Mutating a minibinder against proteasome lid subunit RPN8/RPN11

The target was proteasome lid subunit RPN8/RPN11 from Cyclobacteriaceae, or possibly one domain of it.

Target sequence: MKIIFSKTLLDEILGQVEFVNEESCGFLFGTIQIQSKRISDFIKAENINRENKKIRFEIAPKDYFKAEDLALEKGWRLLGVYHTHLDSPPFPSKTDLKFAFEEFSYIIISLNNQKFSSLKSWTLNRKREFIEEEIEITAN

Starting binder: MSPETKAAIAKLEVEAFKVLNPIDNGPESSFTQEDLDEVRALYELAKSTGKKRYIRFFQYVVKFLENKLERLAREKAAAQ

Structure prediction before any mutation:
């Protein structure tokens, strides 16, 4: 699966997540084709984790439900979730696996000292193992 | 669509609002195994409808409650 992600949209997400000292998260919207997903928009979600927001995130069920409604209103699909890692590489955790859906893409944005370092996209195979998805960053 | 599927969808919509209406948005300690069991039954009902919106939502609520109950159990063990 290839993830098509505009540089403009990536920069908008980075503008909301850089210099934040907690894990940020949100929803990704767009269209699905046989070999690709095109990200058309995003919405940031509140991280409601009560234990340690620097290494974990949680999204309230109400915000997930609202994201599905928004996708329907716009004529999009809910493609998946993004979240940030603080000073660690963009690899999914055991907690990420626990909450993962097979149809979703999981974009992990690694921040080093609160600034963008790298990103990867992940999806589950039939064995519930994360596999990396190719990301194509497009010019506007 | 069968009458049974239509009735299930109507029930799921009402139950989704109950989950989304945080009347008891209290401490994590207010969630119980009975709450999880109820949502698991709603997840099974959602699967019977084929409606991905409700299937994903109630599956997510199950995962969310499982995580909270696991956290509460770990916190209780750590406090002893």
């Amino acid at each position: 699966m290839k993830i098509i992600f505009s540089k403009t949209l990536l920069d908008e997400i980075l503008g909301q997540v850089e210099f934040v000292n907690e894990e940020s998260c949100g929803f990704l919207f767009g269209t699905i084709q046989i070999q690709s997903k095109r990200i058309s928009d995003f919405i940031k979600a509140e991280n409601i984790n009560r234990e340690n927001k620097k290494i974990r995130f949680e999204i309230a069920p109400k915000d997930y439900f609202k994201a599905e409604d928004l996708a329907l209103e716009k004529g999009w699909r809910l493609l998946g979730v993004y979240h940030t890692h603080l000073d660690s590489p963009p690899f999914p955790s055991k907690t990420d696996l626990k909450f993962a859906f097979e149809e979703f893409s999981y974009i992990i944005i690694s921040l080093n000292n609160q600034k963008f370092s790298s990103l990867k996209s992940w999806t589950l195979n039939r064995k519930r193992e994360f596999i990396e998805e190719e990301i194509e960053i497009t010019a506007n | 669509m069968s009458p049974e599927t239509k009735a299930a969808i109507a029930k799921l919509e009402v139950e989704a609002f109950k989950v989304l209406n945080p009347i008891d948005n209290g401490p994590e300690s207010s969630f119980t195994q009975e709450d999880l069991d109820e949502v698991r039954a709603l997840y099974e009902l959602a699967k019977s409808t084929g409606k991905k919106r409700y299937i994903r939502f109630f599956q997510y609520v199950v995962k969310f409650l499982e995580n909270k109950l696991e956290r509460l159990a770990r916190e209780k063990a750590a406090a002893q």

Nothing here was measured: all structures and binding effects were computational predictions.

Trial 1. Note on Tyr54→Phe/Lys63→Thr/Phe64→Trp: predicted binding stayed about level, so the starting design remained the template, the best design so far. In binder helix 3, Thr63 gave up lysine's hydrogen bond to the backbone of target Lys98 but escaped the like charge of target Arg128. Trp64 traded contact with target Ile48 for a hydrogen bond to target Glu58, while binder Asn67 and Arg71 lost their bonds to that glutamate. Gains and losses may have cancelled. Position 54 made no lasting contact.

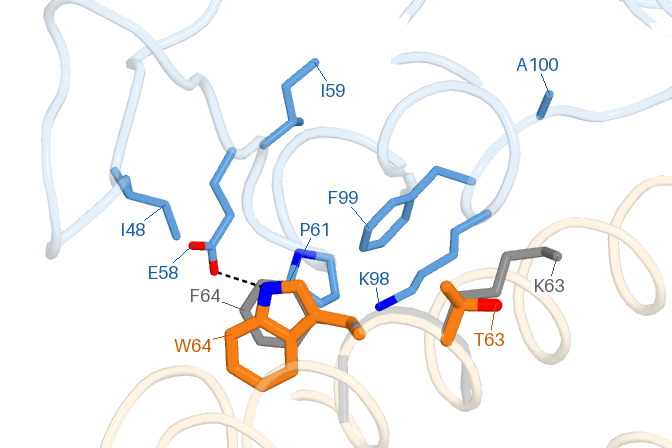
Phe64→Trp and Lys63→Thr near target Glu58, Pro61, Lys98 and Phe99, with old side chains gray, new ones orange and target residues blue. Throughout, dashed lines are the polar contacts of just the one model drawn; only those that persist from model to model count as bonds in the text.

Trial 2. Glu28→Gln/Arg53→Asn/Phe57→Ile, placed in the template, shifted predicted binding unfavorably and was discarded. In helix 3, Arg53 had lain against target Phe65 and formed a salt bridge with target Asp69; the short, neutral asparagine did neither. Ile57 kept contact with target Phe65 but lost target Pro61. Loop residue 28 touched target Arg50 either way, so the helix changes seemed the likelier cause.

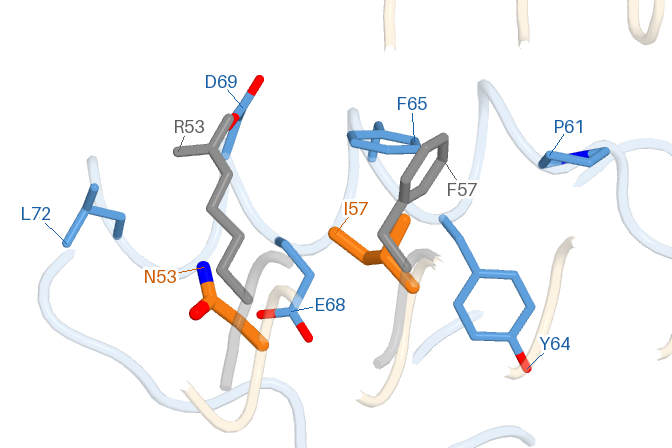
Phe57→Ile and Arg53→Asn with target Pro61, Phe65, Glu68 and Asp69.

Trial 3. With Phe17→Leu/Lys63→Thr/Arg71→Lys made, the binder was predicted to bind better, and it became the template. Thr63 again rested against target Lys98 and Phe99 without placing a positive charge near target Arg128. Lys71 formed a salt bridge with target Glu51, whereas arginine had paired with target Glu58. Position 17, in helix 1, had no stable contact. Relief of repulsion may have helped, but Thr63 had also appeared in the neutral first trial and could not take sole credit.

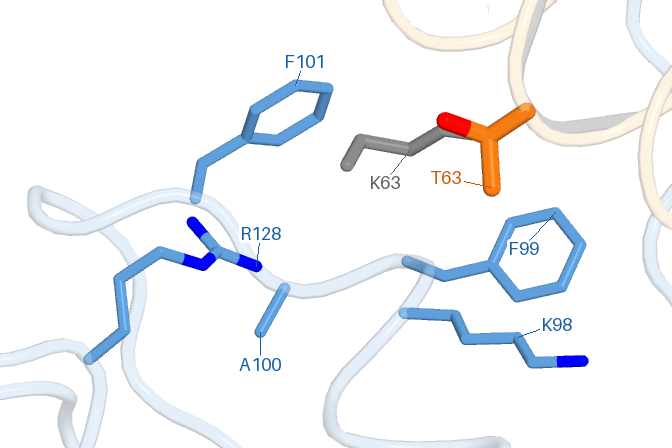
Lys63→Thr with target Lys98, Phe99 and Arg128.

Trial 4. For the binder in complex with the target, Glu28→Arg/Arg53→Glu/Lys68→Arg sharply reduced predicted affinity and was dropped. Reversing the charge at 53 removed the salt bridge to target Asp69 and the contact with target Phe65, a plausible penalty on this acidic stretch. Arg68 preserved lysine's bridge to target Glu58 but pressed against the like-charged target Arg50. Arg28 found no steady partner.

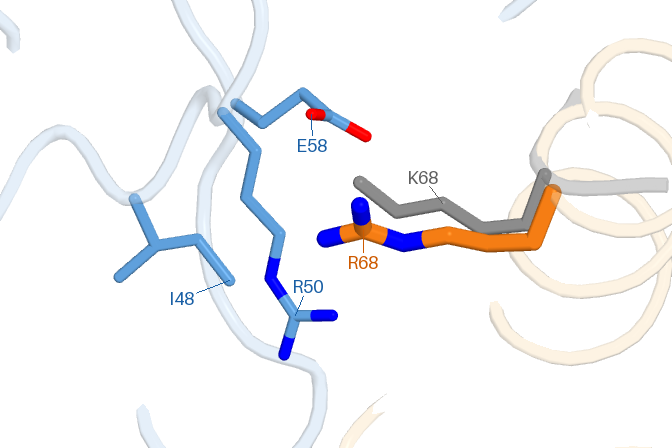
Lys68→Arg with target Ile48, Arg50 and Glu58.

Trial 5. In silico, Thr63→Ile/Glu70→Ala/Lys71→Arg made little difference to affinity, and the template stood. Ile63 touched target Lys98 and Phe99 just as threonine had. Ala70 lost the salt bridge to target Lys98, and Arg71 lost the one to target Glu51 while approaching target Arg50. Either those bridges mattered little, or a new one between binder Glu28 and target Arg50 compensated.

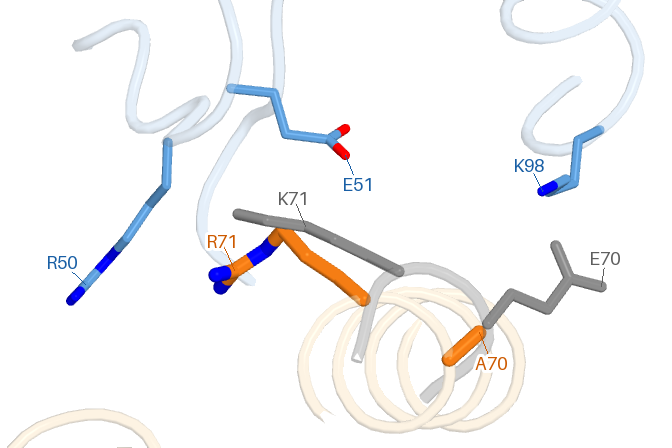
Lys71→Arg and Glu70→Ala with target Arg50, Glu51 and Lys98.

Trial 6. Note on Asn67→Leu/Glu70→His: computed binding held steady, and the template was retained. Leu67 replaced a hydrogen bond to target Lys98 with nonpolar contact and still met target Phe99. His70 formed no bridge to target Lys98. These polar links therefore appeared dispensable, perhaps because water competes well for a lysine's charged tip.

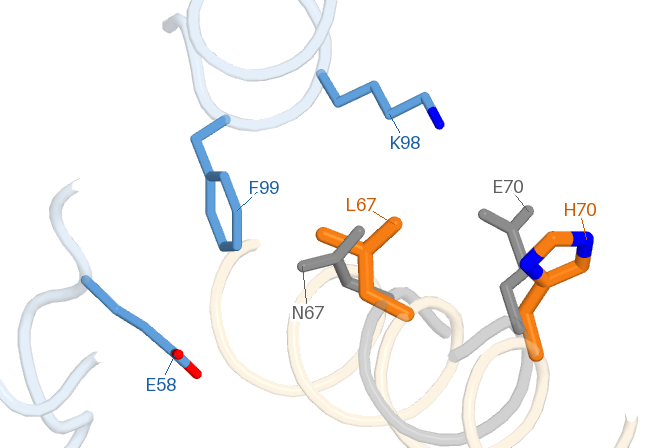
Asn67→Leu and Glu70→His with target Glu58, Lys98 and Phe99.

Trial 7. Introduced into the template, Arg56→Trp/Gln59→Asn/Lys68→Arg moved predicted binding strongly in the unfavorable direction and was not kept. Arg56, in helix 3, had combined contact with target Phe101 and Phe104 with salt bridges to target Glu68 and Glu103. Tryptophan retained the aromatic neighbors but could not pair with the acids. Asn59 still reached target Phe101, and Arg68 again approached target Arg50. Lost charge pairing and added repulsion could both have contributed.

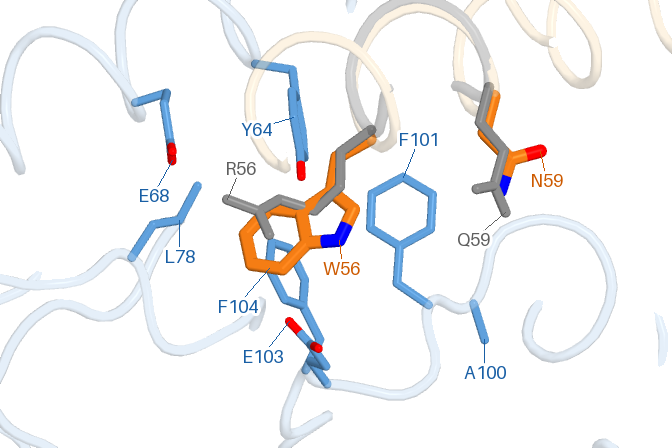
Arg56→Trp and Gln59→Asn with target Glu68, Phe101, Glu103 and Phe104.

Trial 8. Once Asn21→Asp/Pro22→Tyr was made, the binder was expected to bind better, and both mutations were carried forward. Neither helix 1 position held a contact with the target before or after, but nearby binder Asp24 gained a salt bridge to target Lys62. Proline constrains a helical backbone, so its removal may have let this segment settle differently, although the two mutations were not tested separately.

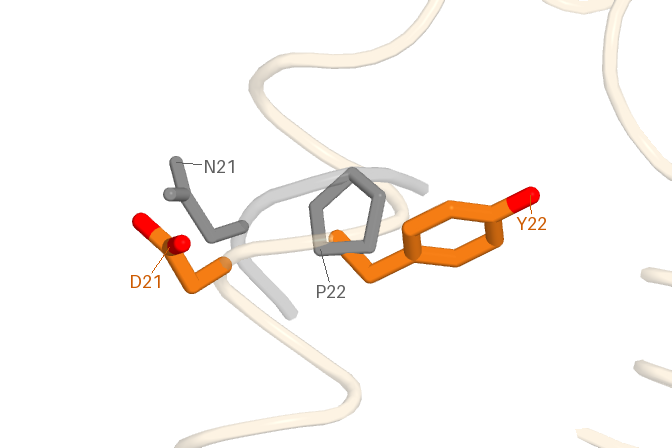
Asn21→Asp and Pro22→Tyr, with no target residue near enough to be drawn.

Trial 9. In the modelled complex, Asp24→Arg/Asn67→Asp/Arg74→Ala was an affinity-reducing change and was set aside. Arg24 lost aspartate's salt bridge to target Lys62, and neighboring binder Ile23 left target Pro61. Asp67 gained a bridge to target Lys98 but sat near the like-charged target Glu58. Ala74 removed only a glancing contact with target Glu51. A looser hold by helix 1 was one reasonable explanation.

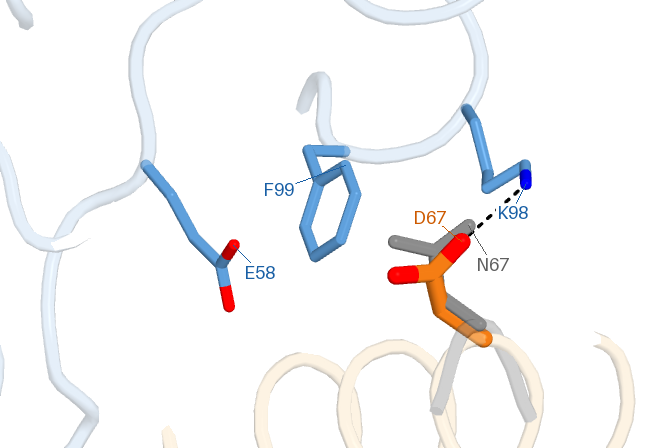
Asn67→Asp with target Glu58, Lys98 and Phe99.

Trial 10. In silico, Glu28→Gly/Arg56→Glu/Tyr60→Phe lowered affinity greatly, leaving the template in place. Glu56 kept a hydrogen bond to target Tyr64, but faced target Glu68 with like charge and lost target Phe101 and Phe104. In helix 3, Phe60 stayed among the target's nonpolar residues yet lacked the hydroxyl that had bonded to the backbone of target Ile59. Both changes probably cost more than Gly28, which removed only a marginal contact.

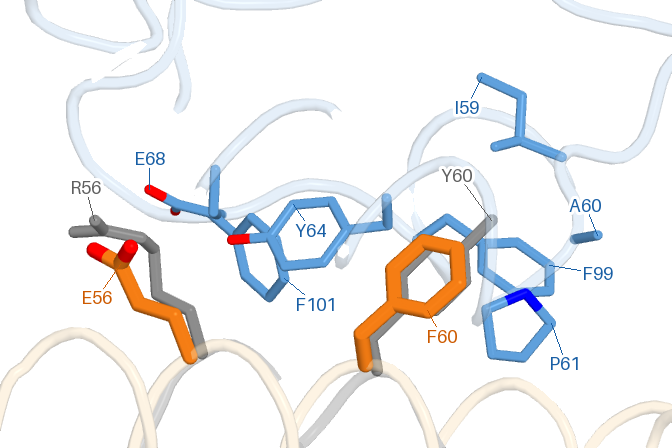
Tyr60→Phe and Arg56→Glu with target Ile59, Tyr64, Glu68 and Phe101.

Trial 11. Note on Tyr60→Ser/Phe64→Arg/Arg74→Lys: predicted binding fell steeply, and the variant was dropped. Ser60 no longer reached target Phe99, Phe101 or the Ile59 backbone. Arg64 gained a salt bridge to target Glu58 but lost target Ile48, and Lys74 made no lasting contact. Binder Leu20 and Ile23 also withdrew from target Pro61. A new ion pair apparently could not make up for removing both aromatic rings.

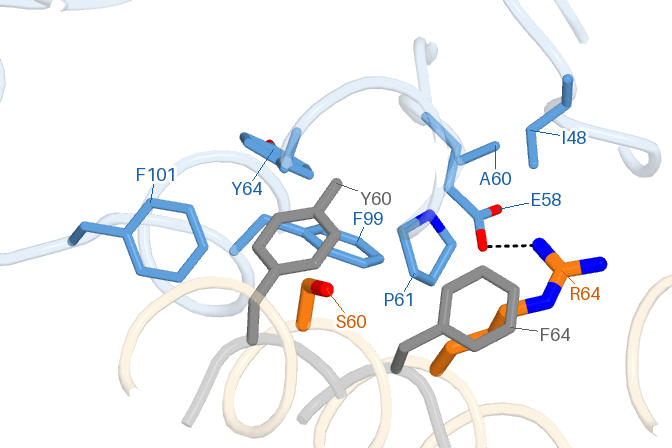
Tyr60→Ser and Phe64→Arg with target Ile48, Glu58, Pro61, Phe99 and Phe101.

Trial 12. Lys6→Arg/Phe64→Trp, placed in the template, left predicted binding about where it was and was not adopted. Position 6, in helix 1, did not engage the target. Trp64 kept target Pro61, exchanged target Ile48 for Phe99, and hydrogen-bonded to target Glu58. The site seemed to accept the larger ring without rewarding it.

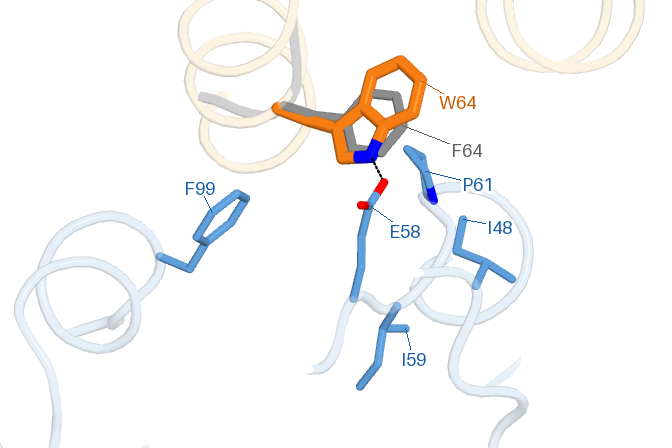
Phe64→Trp with target Ile48, Glu58, Pro61 and Phe99.

Trial 13. With Asp24→Trp/Phe57→Ala/Phe64→Val made, the binder was predicted to bind far worse, so the template was kept. Trp24 abandoned the bridge to target Lys62 and lay against target Ile48, Ala60 and Pro61. Ala57 lost target Pro61 and Tyr64, while Val64 only grazed target Phe99. Bulk added in helix 1 apparently did not replace the rings with which helix 3 had covered the proline.

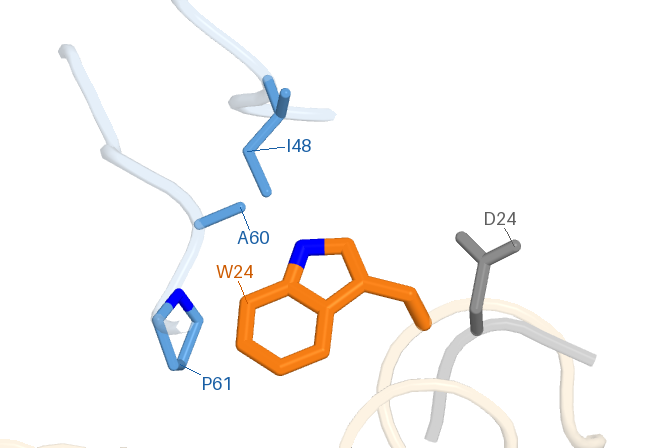
Asp24→Trp with target Ile48, Ala60 and Pro61, the old binder superimposed on the new pose.

Trial 14. For the bound complex, Ile23→Met/Phe57→Leu/Tyr60→Leu brought a large reduction in computed affinity and was rejected. Met23 lost target Pro61, and Leu57 retained only target Phe65. Leu60 kept tyrosine's nonpolar neighbors but could not hydrogen-bond to the backbone of target Ile59. All the replacements were hydrophobic, suggesting that shape and the tyrosine hydroxyl mattered beyond hydrophobicity alone.

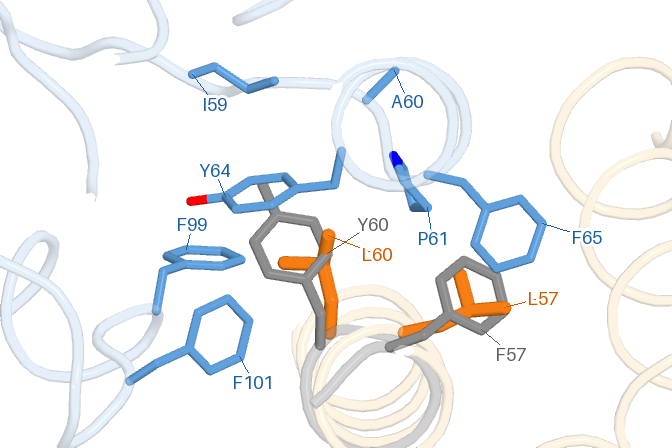
Tyr60→Leu and Phe57→Leu with target Ile59, Pro61, Tyr64 and Phe65.

Trial 15. In silico, Phe64→Trp/Lys76→Arg did not appreciably alter affinity, and the template stayed. Trp64 again bonded to target Glu58 and met target Pro61 and Phe99, while position 76 remained out of contact. Together with trial 12, this suggested that phenylalanine and tryptophan were nearly interchangeable here.

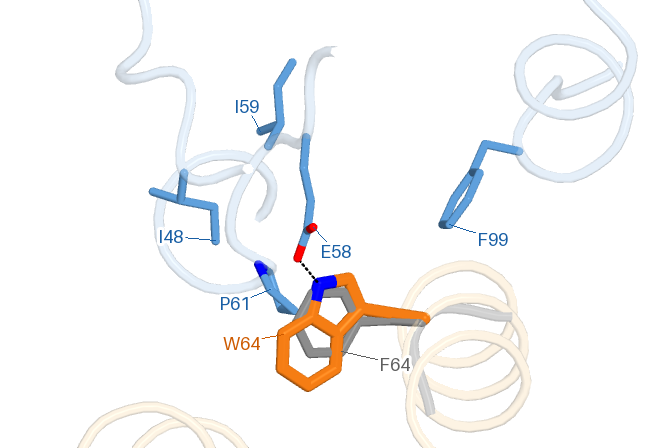
Phe64→Trp beside target Glu58, Ile59, Pro61 and Phe99.

Trial 16. Note on Leu20→Ile/Thr63→Asp/Phe64→Leu: predicted binding went down, and none of the mutations was kept. In helix 1, Ile20 held target Lys62 and Phe65 but lost Pro61. Asp63 lost contact with target Lys98 despite its opposite charge. Leu64 stayed on target Pro61 but left Ile48, and binder Phe57 slipped off target Tyr64. Several small losses of fit may have added up.

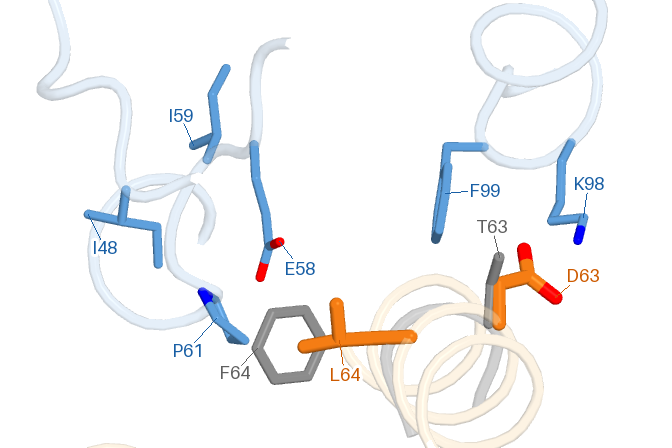
Phe64→Leu and Thr63→Asp with target Ile48, Pro61, Lys98 and Phe99.

Trial 17. Added to the template, Glu13→Ala/Gly26→Thr/Phe64→Trp shifted predicted binding favorably and gave the new template. Trp64 made its familiar contacts, binder Tyr60 gained target Tyr64, and binder Asn67 regained its hydrogen bond to target Lys98. Since tryptophan had brought no gain before, Ala13 in helix 1 or Thr26 in the loop probably contributed. Neither had a steady target contact, so the contacts did not fully explain the improvement.

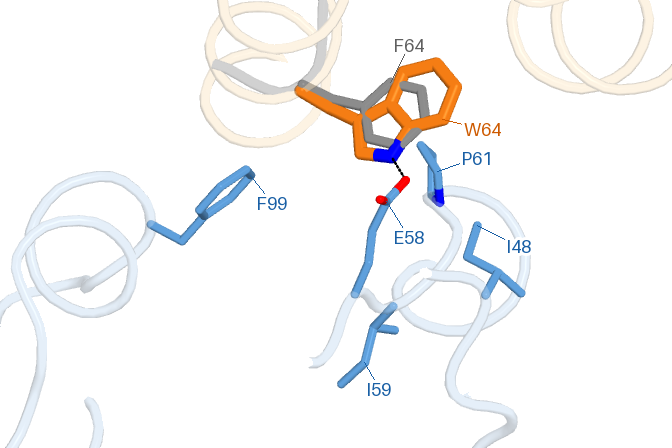
Phe64→Trp among target Ile48, Glu58, Pro61 and Phe99.

Trial 18. With Glu28→Gln/Arg56→Tyr/Phe57→Asp made, the binder was expected to bind worse, and the template was unchanged. Tyr56 kept target Phe101 but lost the bonds to target Tyr64 and Glu68. Asp57 left target Pro61 and Tyr64 and put a negative charge near target Glu68. These losses presumably outweighed any benefit from Gln28, which removed a like charge near target Glu58.

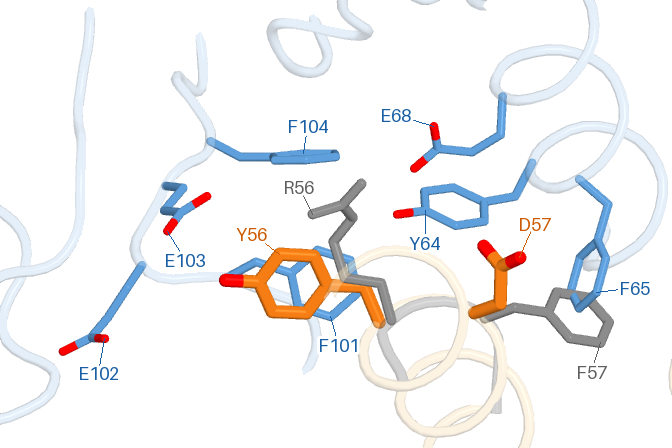
Arg56→Tyr and Phe57→Asp with target Tyr64, Phe65, Glu68 and Phe101.

Trial 19. In the modelled complex, Leu20→Phe/Glu28→Asp was strongly affinity-reducing and was discarded. Leu20 had fitted against target Pro61, Lys62 and Phe65, whereas phenylalanine touched only Lys62. Binder Phe57 and Tyr60 both lost target Tyr64, and Asp28 merely brushed target Arg50. The rigid ring may have fitted poorly and disturbed the neighboring helix, although the loop mutation could not be excluded as a cause.

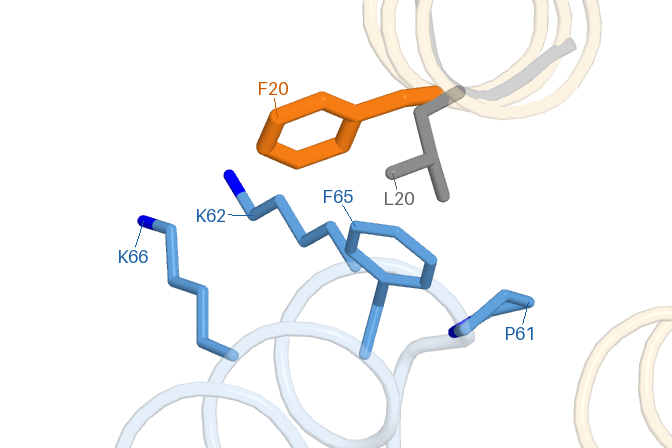
Leu20→Phe with target Pro61, Lys62, Phe65 and Lys66.

The best design was that of trial 17, which carried Glu13→Ala/Phe17→Leu/Asn21→Asp/Pro22→Tyr/Gly26→Thr/Lys63→Thr/Phe64→Trp/Arg71→Lys. It was predicted to bind far better than the starting design, with a confidently modelled interface.

Final binder: MSPETKAAIAKLAVEALKVLDYIDNTPESSFTQEDLDEVRALYELAKSTGKKRYIRFFQYVVTWLENKLEKLAREKAAAQ

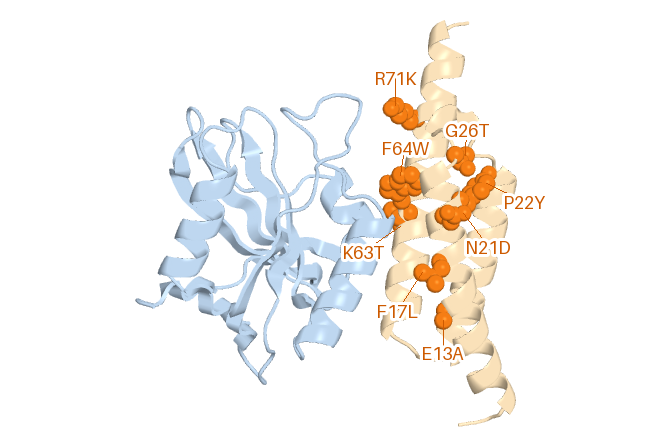
The final complex, with the target pale blue, the binder pale orange and side chains that differ from the start shown as orange spheres.

Because mutations always came in groups, the preferences at single positions remained inferences. The predictions favored a closely fitted nonpolar core over target Pro61, Tyr64, Phe65, Phe99 and Phe101. The binder supplied it with leucine at 20, isoleucine at 23, phenylalanine at 57, phenylalanine or tryptophan at 64, and tyrosine at 60, whose hydroxyl could reach the backbone of target Ile59.

Around that core, the predictions favored matched charges: binder Arg53 and Arg56 toward target Asp69 and Glu68, binder Asp24 toward target Lys62, and binder Lys68 toward target Glu58. A neutral threonine or isoleucine suited binder position 63, while 67 and 70 tolerated losing their polar bonds. Positions outside the interface also deserved attention, as trials 8 and 17 suggested. The predictions argued against shrinking the core aromatics, replacing Leu20 with isoleucine or phenylalanine, placing acids at binder positions 53, 56 or 57, and putting arginine at 68 beside target Arg50.